Antibody Swaps Against a Bacillaceae DUF3906 Family Protein

Target, a DUF3906 family protein from Bacillaceae: MYYVYFETEPRLLHEGTKYNVEVPTRELQDQIANELEKYGEVFNVQKLDAPVDQFPVLTKETYKRNI

Starting Fv, with heavy chain (HC) and light chain (LC) each numbered sequentially: VH: QVQLVQSGAEVKKPGSSVKVSCKASGGTFGNNPVSWVRQAPGQGLEWMGWIIPKSGITNYAQKFQGRVIITADESSNTAYMELNSLKSEDTAVYYCAKGEDQEFFGVPIPNYGEFAIWGQGTMVTVSS VL: DIVLTQTPLSLPVSLGDQASISCRSSQSLQRKNSKARLHWYLQKPGQSPKLLIYKVDFRESGVPDRFSGSGSGTDFTLKISRVEAEDLGVYFCSQLSDDYTVTFGAGTKLELK

Co-folded model of the target and the binder:
Amino acid sequence: MYYVYFETEPRLLHEGTKYNVEVPTRELQDQIANELEKYGEVFNVQKLDAPVDQFPVLTKETYKRNI
Amino acid sequence: QVQLVQSGAEVKKPGSSVKVSCKASGGTFGNNPVSWVRQAPGQGLEWMGWIIPKSGITNYAQKFQGRVIITADESSNTAYMELNSLKSEDTAVYYCAKGEDQEFFGVPIPNYGEFAIWGQGTMVTVSS
Amino acid sequence: DIVLTQTPLSLPVSLGDQASISCRSSQSLQRKNSKARLHWYLQKPGQSPKLLIYKVDFRESGVPDRFSGSGSGTDFTLKISRVEAEDLGVYFCSQLSDDYTVTFGAGTKLELK
Repeated sequence: MYYVYFETEPRLLHEGTKYNVEVPTRELQDQIANELEKYGEVFNVQKLDAPVDQFPVLTKETYKRNI
Repeated sequence: QVQLVQSGAEVKKPGSSVKVSCKASGGTFGNNPVSWVRQAPGQGLEWMGWIIPKSGITNYAQKFQGRVIITADESSNTAYMELNSLKSEDTAVYYCAKGEDQEFFGVPIPNYGEFAIWGQGTMVTVSS
Repeated sequence: DIVLTQTPLSLPVSLGDQASISCRSSQSLQRKNSKARLHWYLQKPGQSPKLLIYKVDFRESGVPDRFSGSGSGTDFTLKISRVEAEDLGVYFCSQLSDDYTVTFGAGTKLELK
């Protein structure tokens, strides 16, 4: 499994601001990382081989197909 | 796509106040802030502040701090901008604007400064 | 406040010309592992502004590919490869600062010579 870590607006919300995305392929990892750059308050996007342990892992149950 | 529909033109005397409304139609404001931007005749754009309607959190431009009050009524899907102690230099078109709602894997992503959606503008004329 | 300086203030063109508009910020807009929050709008007479380019170089949906953005740090550029009549109007850059305040450039009027 491959991971994309990202952060969103950490100062105003305080909670649930750091996330991991789990994907089955490196191709999807690249696509997700590139797609995240188009979102408003998204930053610190990183492609990883493992999730950052303390933060939520978003899976295909919550996954939207990003083209 | 949500549309922002603003209240009609106003003529005001110096020293009075104005309250302009901005209603979301064809959707809701979502989790994104609603900004107010004004434009004096023949001039550029001037950001006044924003509100996050769901939480009521506001942020004001320093120039307008103490004179502007931005509010929202989530039940009516409407945001308001009130400008107090009007002067002739406050004559302008007042816009509400917001970014598109964004969600990634069920996580709402805020959009504070990419104004993809604008109201039609409200002319406020301040004259004796 | 971050000041955005646009040049030129007026840009006379013929249809089919390439046009280039500069936006220079008073402070670096560089962000750690993120795109600068620098955006471009077009306002036609009697209309609300329309978002064209966001985060330096992403085109908003429905914006023709003759529009492109570029730049980093303090220097940003909007280019139009072949000006059409529908492109005439006033162009504004904007930025979102780290304290979540917005400022706009003064505008560049693209007009027929």

All structures and binding outcomes here are computed rather than measured, so they may be mistaken.

True or false: the candidate with HC F104W, F105V and V107I, all in CDR-H3, is predicted to outperform the starting sequence?

Result: False, it is predicted to underperform. HC W104 adds target V21 and L58, but HC V105 gives up V21, I32, L58 and T59 while gaining N66. HC I107 keeps the same partners. The tryptophan may not compensate for its shortened neighbor, though neither swap is isolated.

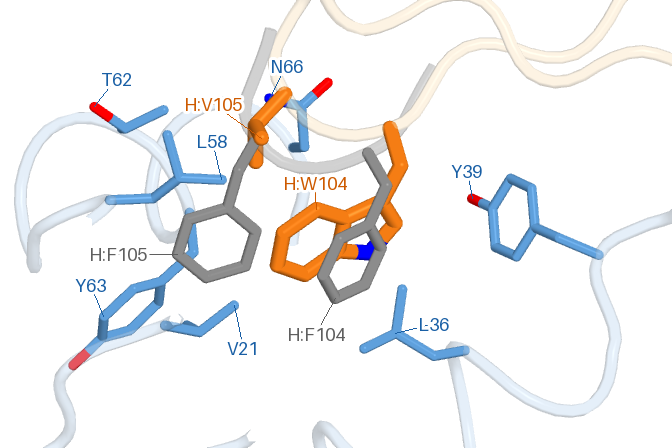
HC F104W and F105V near target V21, L58 and Y63, with old side chains gray, new ones orange and target residues blue. Throughout, dashed lines are the polar contacts of just the one model drawn; the discussion ignores those that don't recur across predictions.

Is HC I52V with F105Y predicted to bind better, worse or the same as the parent sequence?

Result: Better, and both swaps carry forward. In CDR-H2, HC V52 rests against target L12, which isoleucine only grazed. HC Y105 keeps the ring's hydrophobic partners and trades target T62 for K60. Either swap could be responsible.

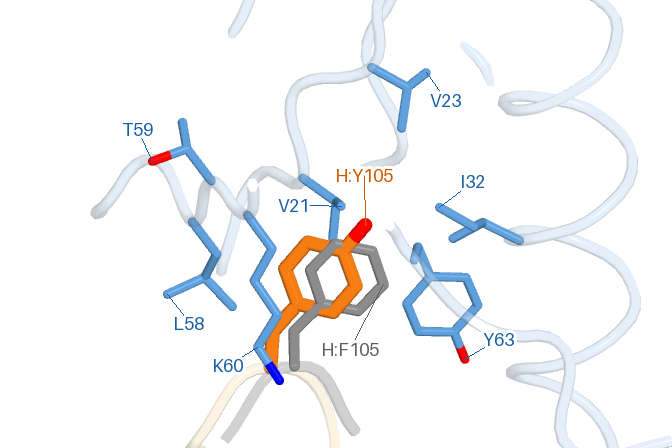
HC F105Y beside target V21, I32, L58 and K60.

Is predicted binding preserved with HC Y112L and LC L96R?

Result: Yes, essentially preserved, and the parent sequence stays. In CDR-H3, HC L112 keeps target L12 but loses tyrosine's contacts with E9 and E41, including a hydrogen bond to E9. From CDR-L3, LC R96 forms salt bridges to those same glutamates, so gain and loss may cancel.

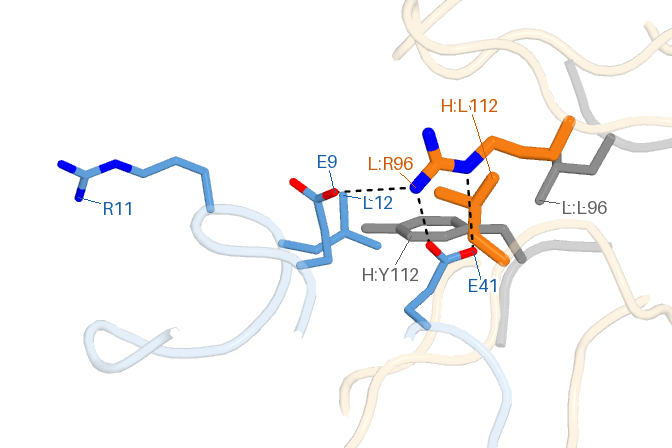
HC Y112L and LC L96R with target E9, L12 and E41.

Where does HC Q102W with F104Y and Y112L fall in the predictions: stronger binder, weaker binder or no change?

Result: Much weaker binder. In CDR-H3, HC W102 still touches target Y39 but loses glutamine's hydrogen bond to the G40 backbone. HC Y104 leaves target F6 and hydrogen-bonds to E35, while HC L112 again releases target E9.

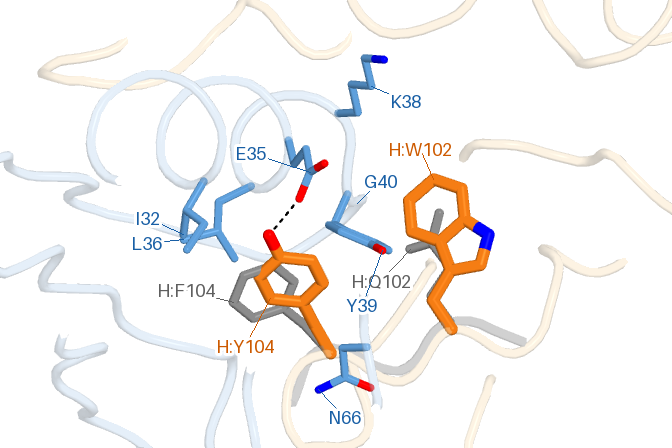
HC F104Y and Q102W near target E35, Y39 and G40.

True or false: HC Y105V with I109V is expected to beat the parent sequence?

Result: False, it is expected to fall short. HC V105 loses target V21, I32, T59 and K60 and picks up T62. Further along CDR-H3, HC V109 retains target Y39, E41 and V42, though with less hydrophobic surface to offer.

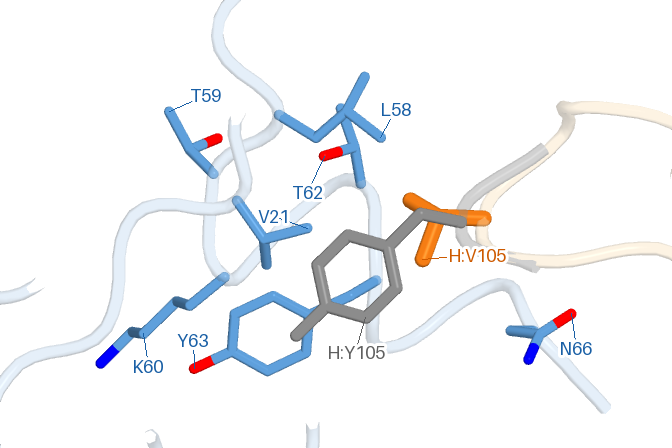
HC Y105V beside target V21, L58, T62 and Y63.

Is predicted binding better, worse or the same with HC N32S, Q102Y and Y112F?

Result: Far worse. HC Y102 loses the bond to the target G40 backbone, and HC F112 lacks the hydroxyl that bonded to target E9. In CDR-H1, HC S32 gives up only a faint touch on target L12. Bonds from HC P110 and LC K55 to the target backbone also disappear, suggesting a disturbed polar network.

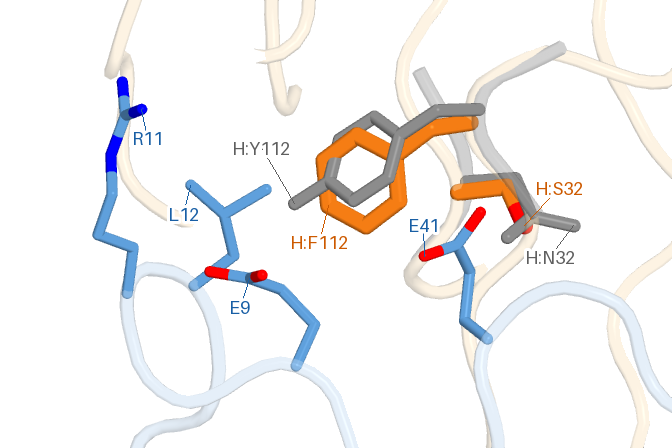
HC Y112F and N32S with target E9, L12 and E41.

Does predicted binding survive HC I109A and N111L together with LC R37K?

Result: No, it drops sharply. In the parent sequence, HC I109 lies against target Y39, E41 and V42, HC N111 meets target G40, and LC R37 in CDR-L1 pairs with target E41. The candidate cannot be placed reliably, so its contacts are unknown.

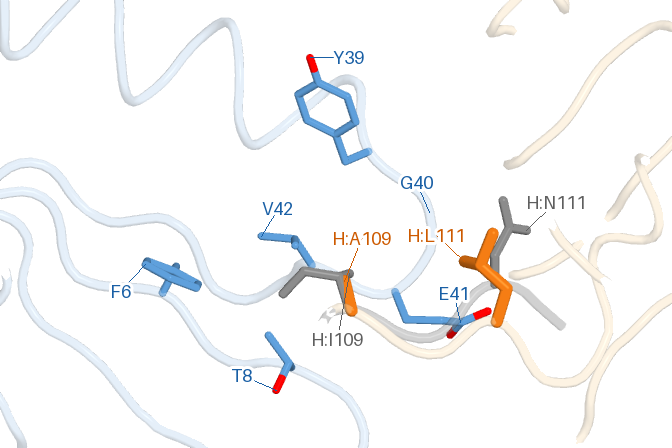
HC I109A and N111L with target Y39, G40, E41 and V42.

Is LC F58E with Y100I modelled as a stronger binder, a weaker binder or no change?

Result: Weaker binder. In CDR-L2, LC E58 keeps target K38 but loses E37, perhaps because like charges repel. In CDR-L3, LC I100 keeps target R11 and exchanges E9 for L12.

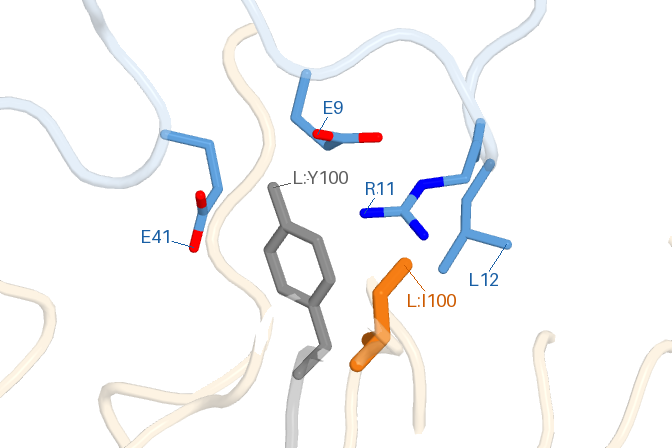
LC Y100I near target E9, R11 and L12.

True or false: HC Q102H and Y105F with LC N33R would outperform the parent sequence in predicted binding?

Result: False, it would underperform. HC H102 also loses the bond to target G40. HC F105 trades target T59 and K60 for T62. In CDR-L1, LC R33 turns a marginal contact with target N44 into packing and a bond between backbones, apparently too little to compensate.

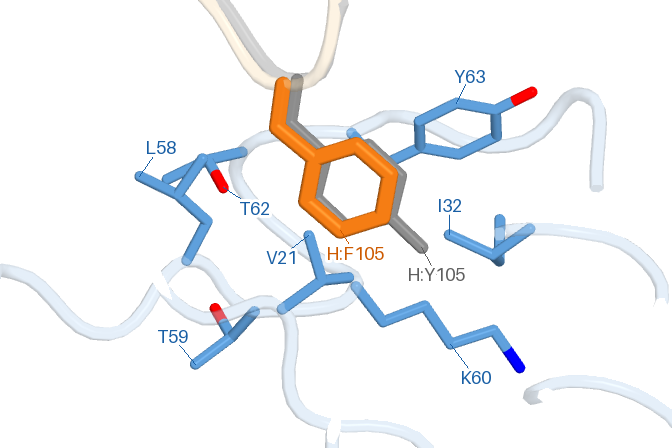
HC Y105F beside target V21, K60, T62 and Y63.

Is HC Y105G with LC L96R expected to bind better, worse or the same?

Result: Better, and both swaps join the parent sequence. HC G105 surrenders all the ring's packing, but its backbone hydrogen-bonds to target N66. The HC E103 backbone gains bonds to target Y39 and N66, and HC F104 reaches target V21. Glycine may let the loop settle in a way that branched valine cannot. LC R96 again bridges target E9 and E41, where leucine hardly made contact, so the credit cannot be divided.

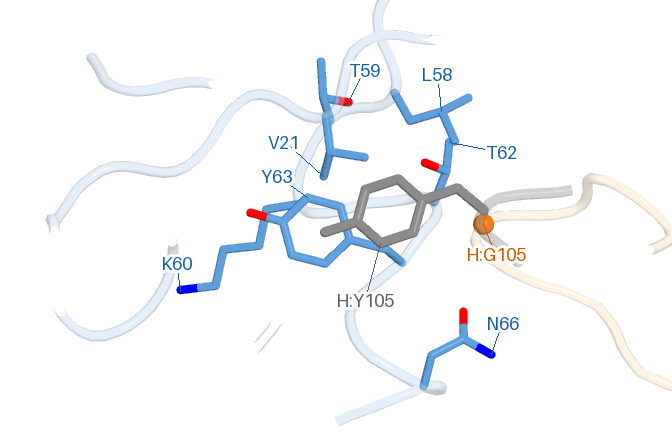
HC Y105G near target L58, Y63 and N66.

Is modelled binding preserved with HC Y112L and A116S plus LC S97D?

Result: Preserved and improved, so all three carry forward. HC L112 gives up tyrosine's packing against target E9 and E41 and its bond to the L12 backbone. It keeps hydrophobic contact with L12 and bonds to E41 through its own backbone. HC N111 also meets target G40. HC position 116 in CDR-H3 and LC position 97 in CDR-L3 make no lasting target contact before or after, leaving their roles unexplained.

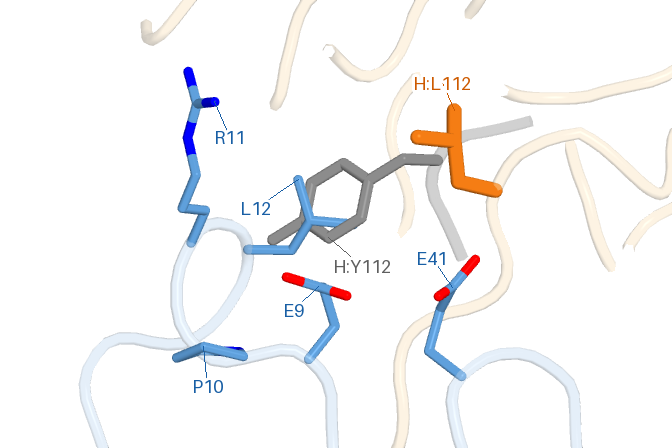
HC Y112L with target E9, L12 and E41.

Which predicted bin fits HC W50M with LC R37K: stronger binder, weaker binder or no change?

Result: Weaker binder. In CDR-H2, HC M50 loses tryptophan's contact with target L12, as does HC P110. LC K37 forms a salt bridge with target E41, which arginine only brushes in the parent sequence. Covering L12 may matter more than another charge pair.

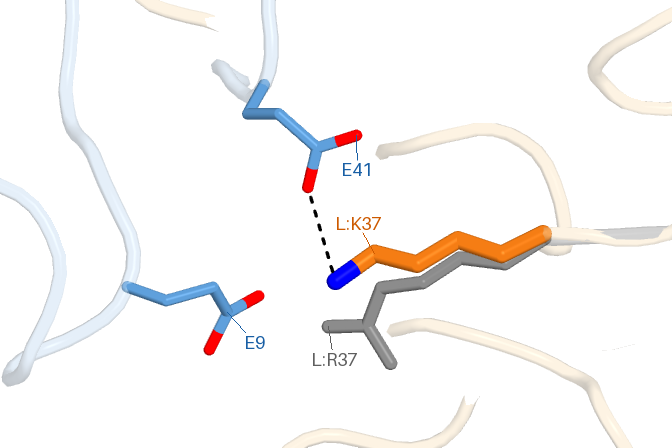
LC R37K near target E9 and E41, with the old binder overlaid on the new pose.

True or false: HC L112Y with LC S34G is predicted to surpass the parent sequence?

Result: False, it is predicted to fall far behind. HC Y112 regains packing against target E9 and E41 but loses L12 and the backbone bond to E41. In CDR-L1, LC G34 loses serine's bond to the target N44 backbone and most contact with F43. Both losses plausibly contribute.

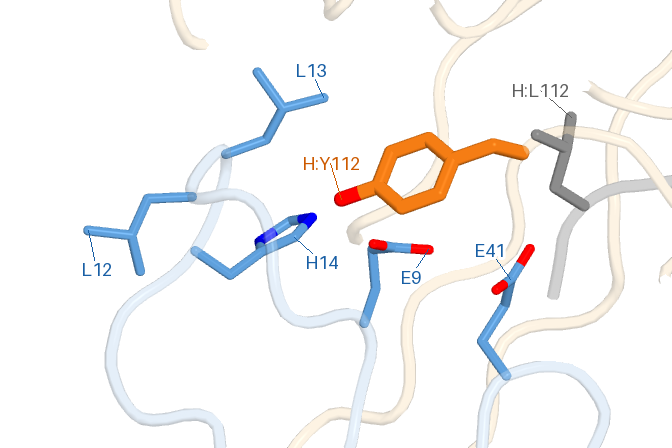
HC L112Y beside target E9, L12 and E41.

Does HC V107M with LC D98E make computed binding better, worse or the same?

Result: Far worse. HC M107 keeps target Y19 but exchanges L58 for F6, and HC I109 loses target E41 and V42. The longer side chain may displace the loop. In CDR-L3, LC E98 loses only a glancing contact with target R11.

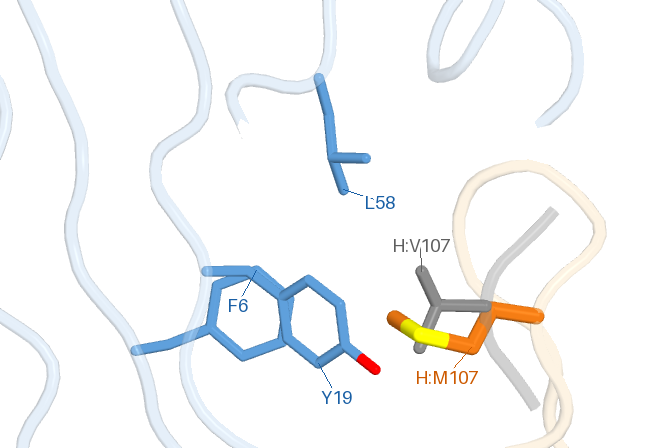
HC V107M with target F6, Y19 and L58.

Is predicted binding maintained with HC F104Q and L112F plus LC Y54Q?

Result: No, it is greatly reduced. In the parent sequence, HC F104 sits among target V21, I32, L36, Y39, L58 and Y63, a greasy site that probably suits glutamine poorly. HC L112 meets target L12, and framework LC Y54 meets target K38. No dependable structure emerges to show what replaces these contacts.

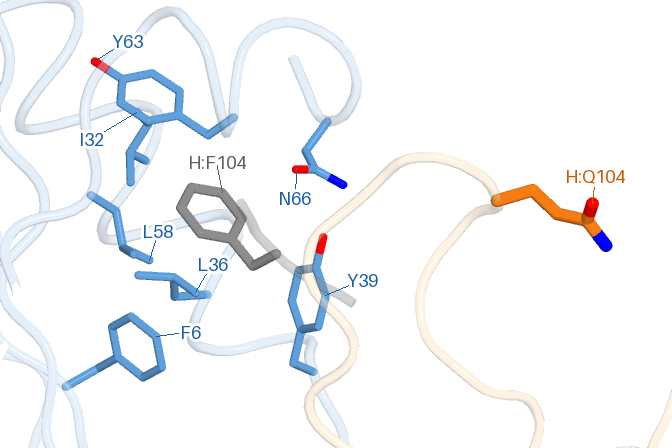
HC F104Q overlaid on the earlier design's pose, near target I32, L36, Y39 and L58.

How is HC V107Y with LC R31Y and Y54E predicted to sort: stronger binder, weaker binder or no change?

Result: Much weaker binder. The pose shifts, and HC Y107 leaves target Y19 and L58 for a patch including V21, V23 and I32, perhaps because the ring cannot fit valine's place. In CDR-L1, LC Y31 keeps target F43 and adds E9, while LC E54 moves from target K38 to Y39. HC Q102 and E103 lose their bonds to target G40 and Y39, respectively.

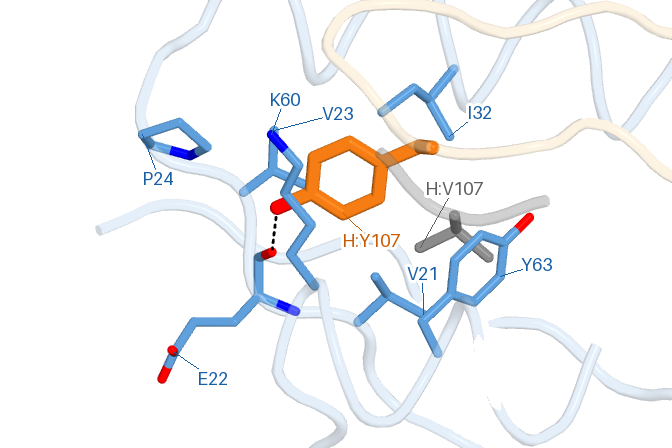
HC V107Y near target V21, V23 and I32, with the old binder overlaid on the new pose.

True or false: HC V52I with LC N33D and K55R is expected to outperform the parent sequence?

Result: False, it is expected to underperform. In CDR-L2, LC K55 bonds to the backbone of target E37, Y39 and G40, whereas the broader arginine bonds to that of K38 instead. LC D33 loses target N44. HC I52 gains firmer contact with target L12, seemingly not enough to offset these losses.

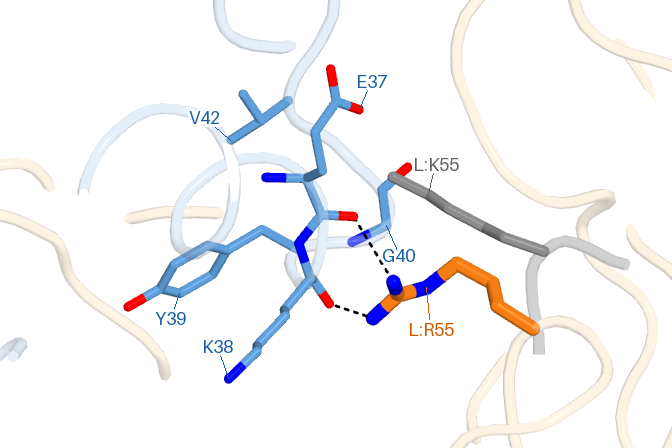
LC K55R beside target E37, K38, Y39 and G40.

The best design carries HC I52V, F105G, Y112L and A116S with LC L96R and S97D. It is predicted to bind far better than the start, with a confidently modelled interface.

Its sequence: VH: QVQLVQSGAEVKKPGSSVKVSCKASGGTFGNNPVSWVRQAPGQGLEWMGWIVPKSGITNYAQKFQGRVIITADESSNTAYMELNSLKSEDTAVYYCAKGEDQEFGGVPIPNLGEFSIWGQGTMVTVSS VL: DIVLTQTPLSLPVSLGDQASISCRSSQSLQRKNSKARLHWYLQKPGQSPKLLIYKVDFRESGVPDRFSGSGSGTDFTLKISRVEAEDLGVYFCSQRDDDYTVTFGAGTKLELK

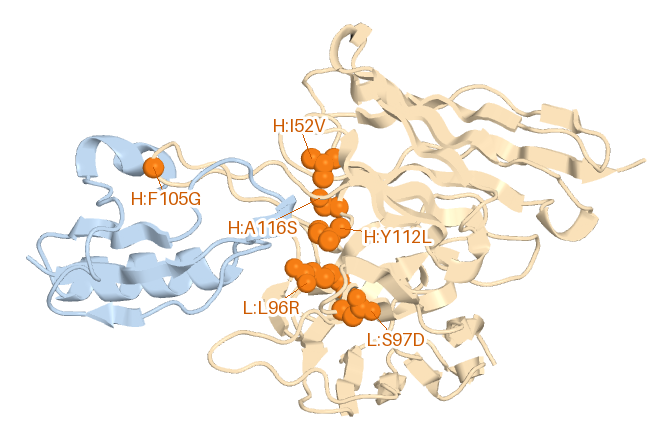
The final complex, with target pale blue, binder pale orange and side chains differing from the start as orange spheres.

What does this target want from a binder? The predictions favor a CDR-H3 with modestly sized hydrophobic groups: HC F104 in the patch around target I32, L36 and Y39, compact HC V107 against target Y19 and L58, and HC I109 beside target V42. They favor covering target L12 with HC P33, W50, P110 and L112, and accept glycine at HC 105, whose backbone reaches target N66.

They also favor hydrogen bonds to the target's backbone, from HC Q102 to G40, HC P110 to E41, LC K55 to E37, Y39 and G40, and LC S34 to N44. Positively charged LC R96 pairs with target E9 and E41, while aromatic LC Y54 and F58 lie along target K38.

Because swaps come in groups, the cautions are inferences. The predictions disfavor rings at HC 102, larger or more polar residues at HC 104, valine at HC 105, extra bulk at HC 107, smaller residues at HC 109, and swaps that uncover target L12 or break the backbone bonds around target G40.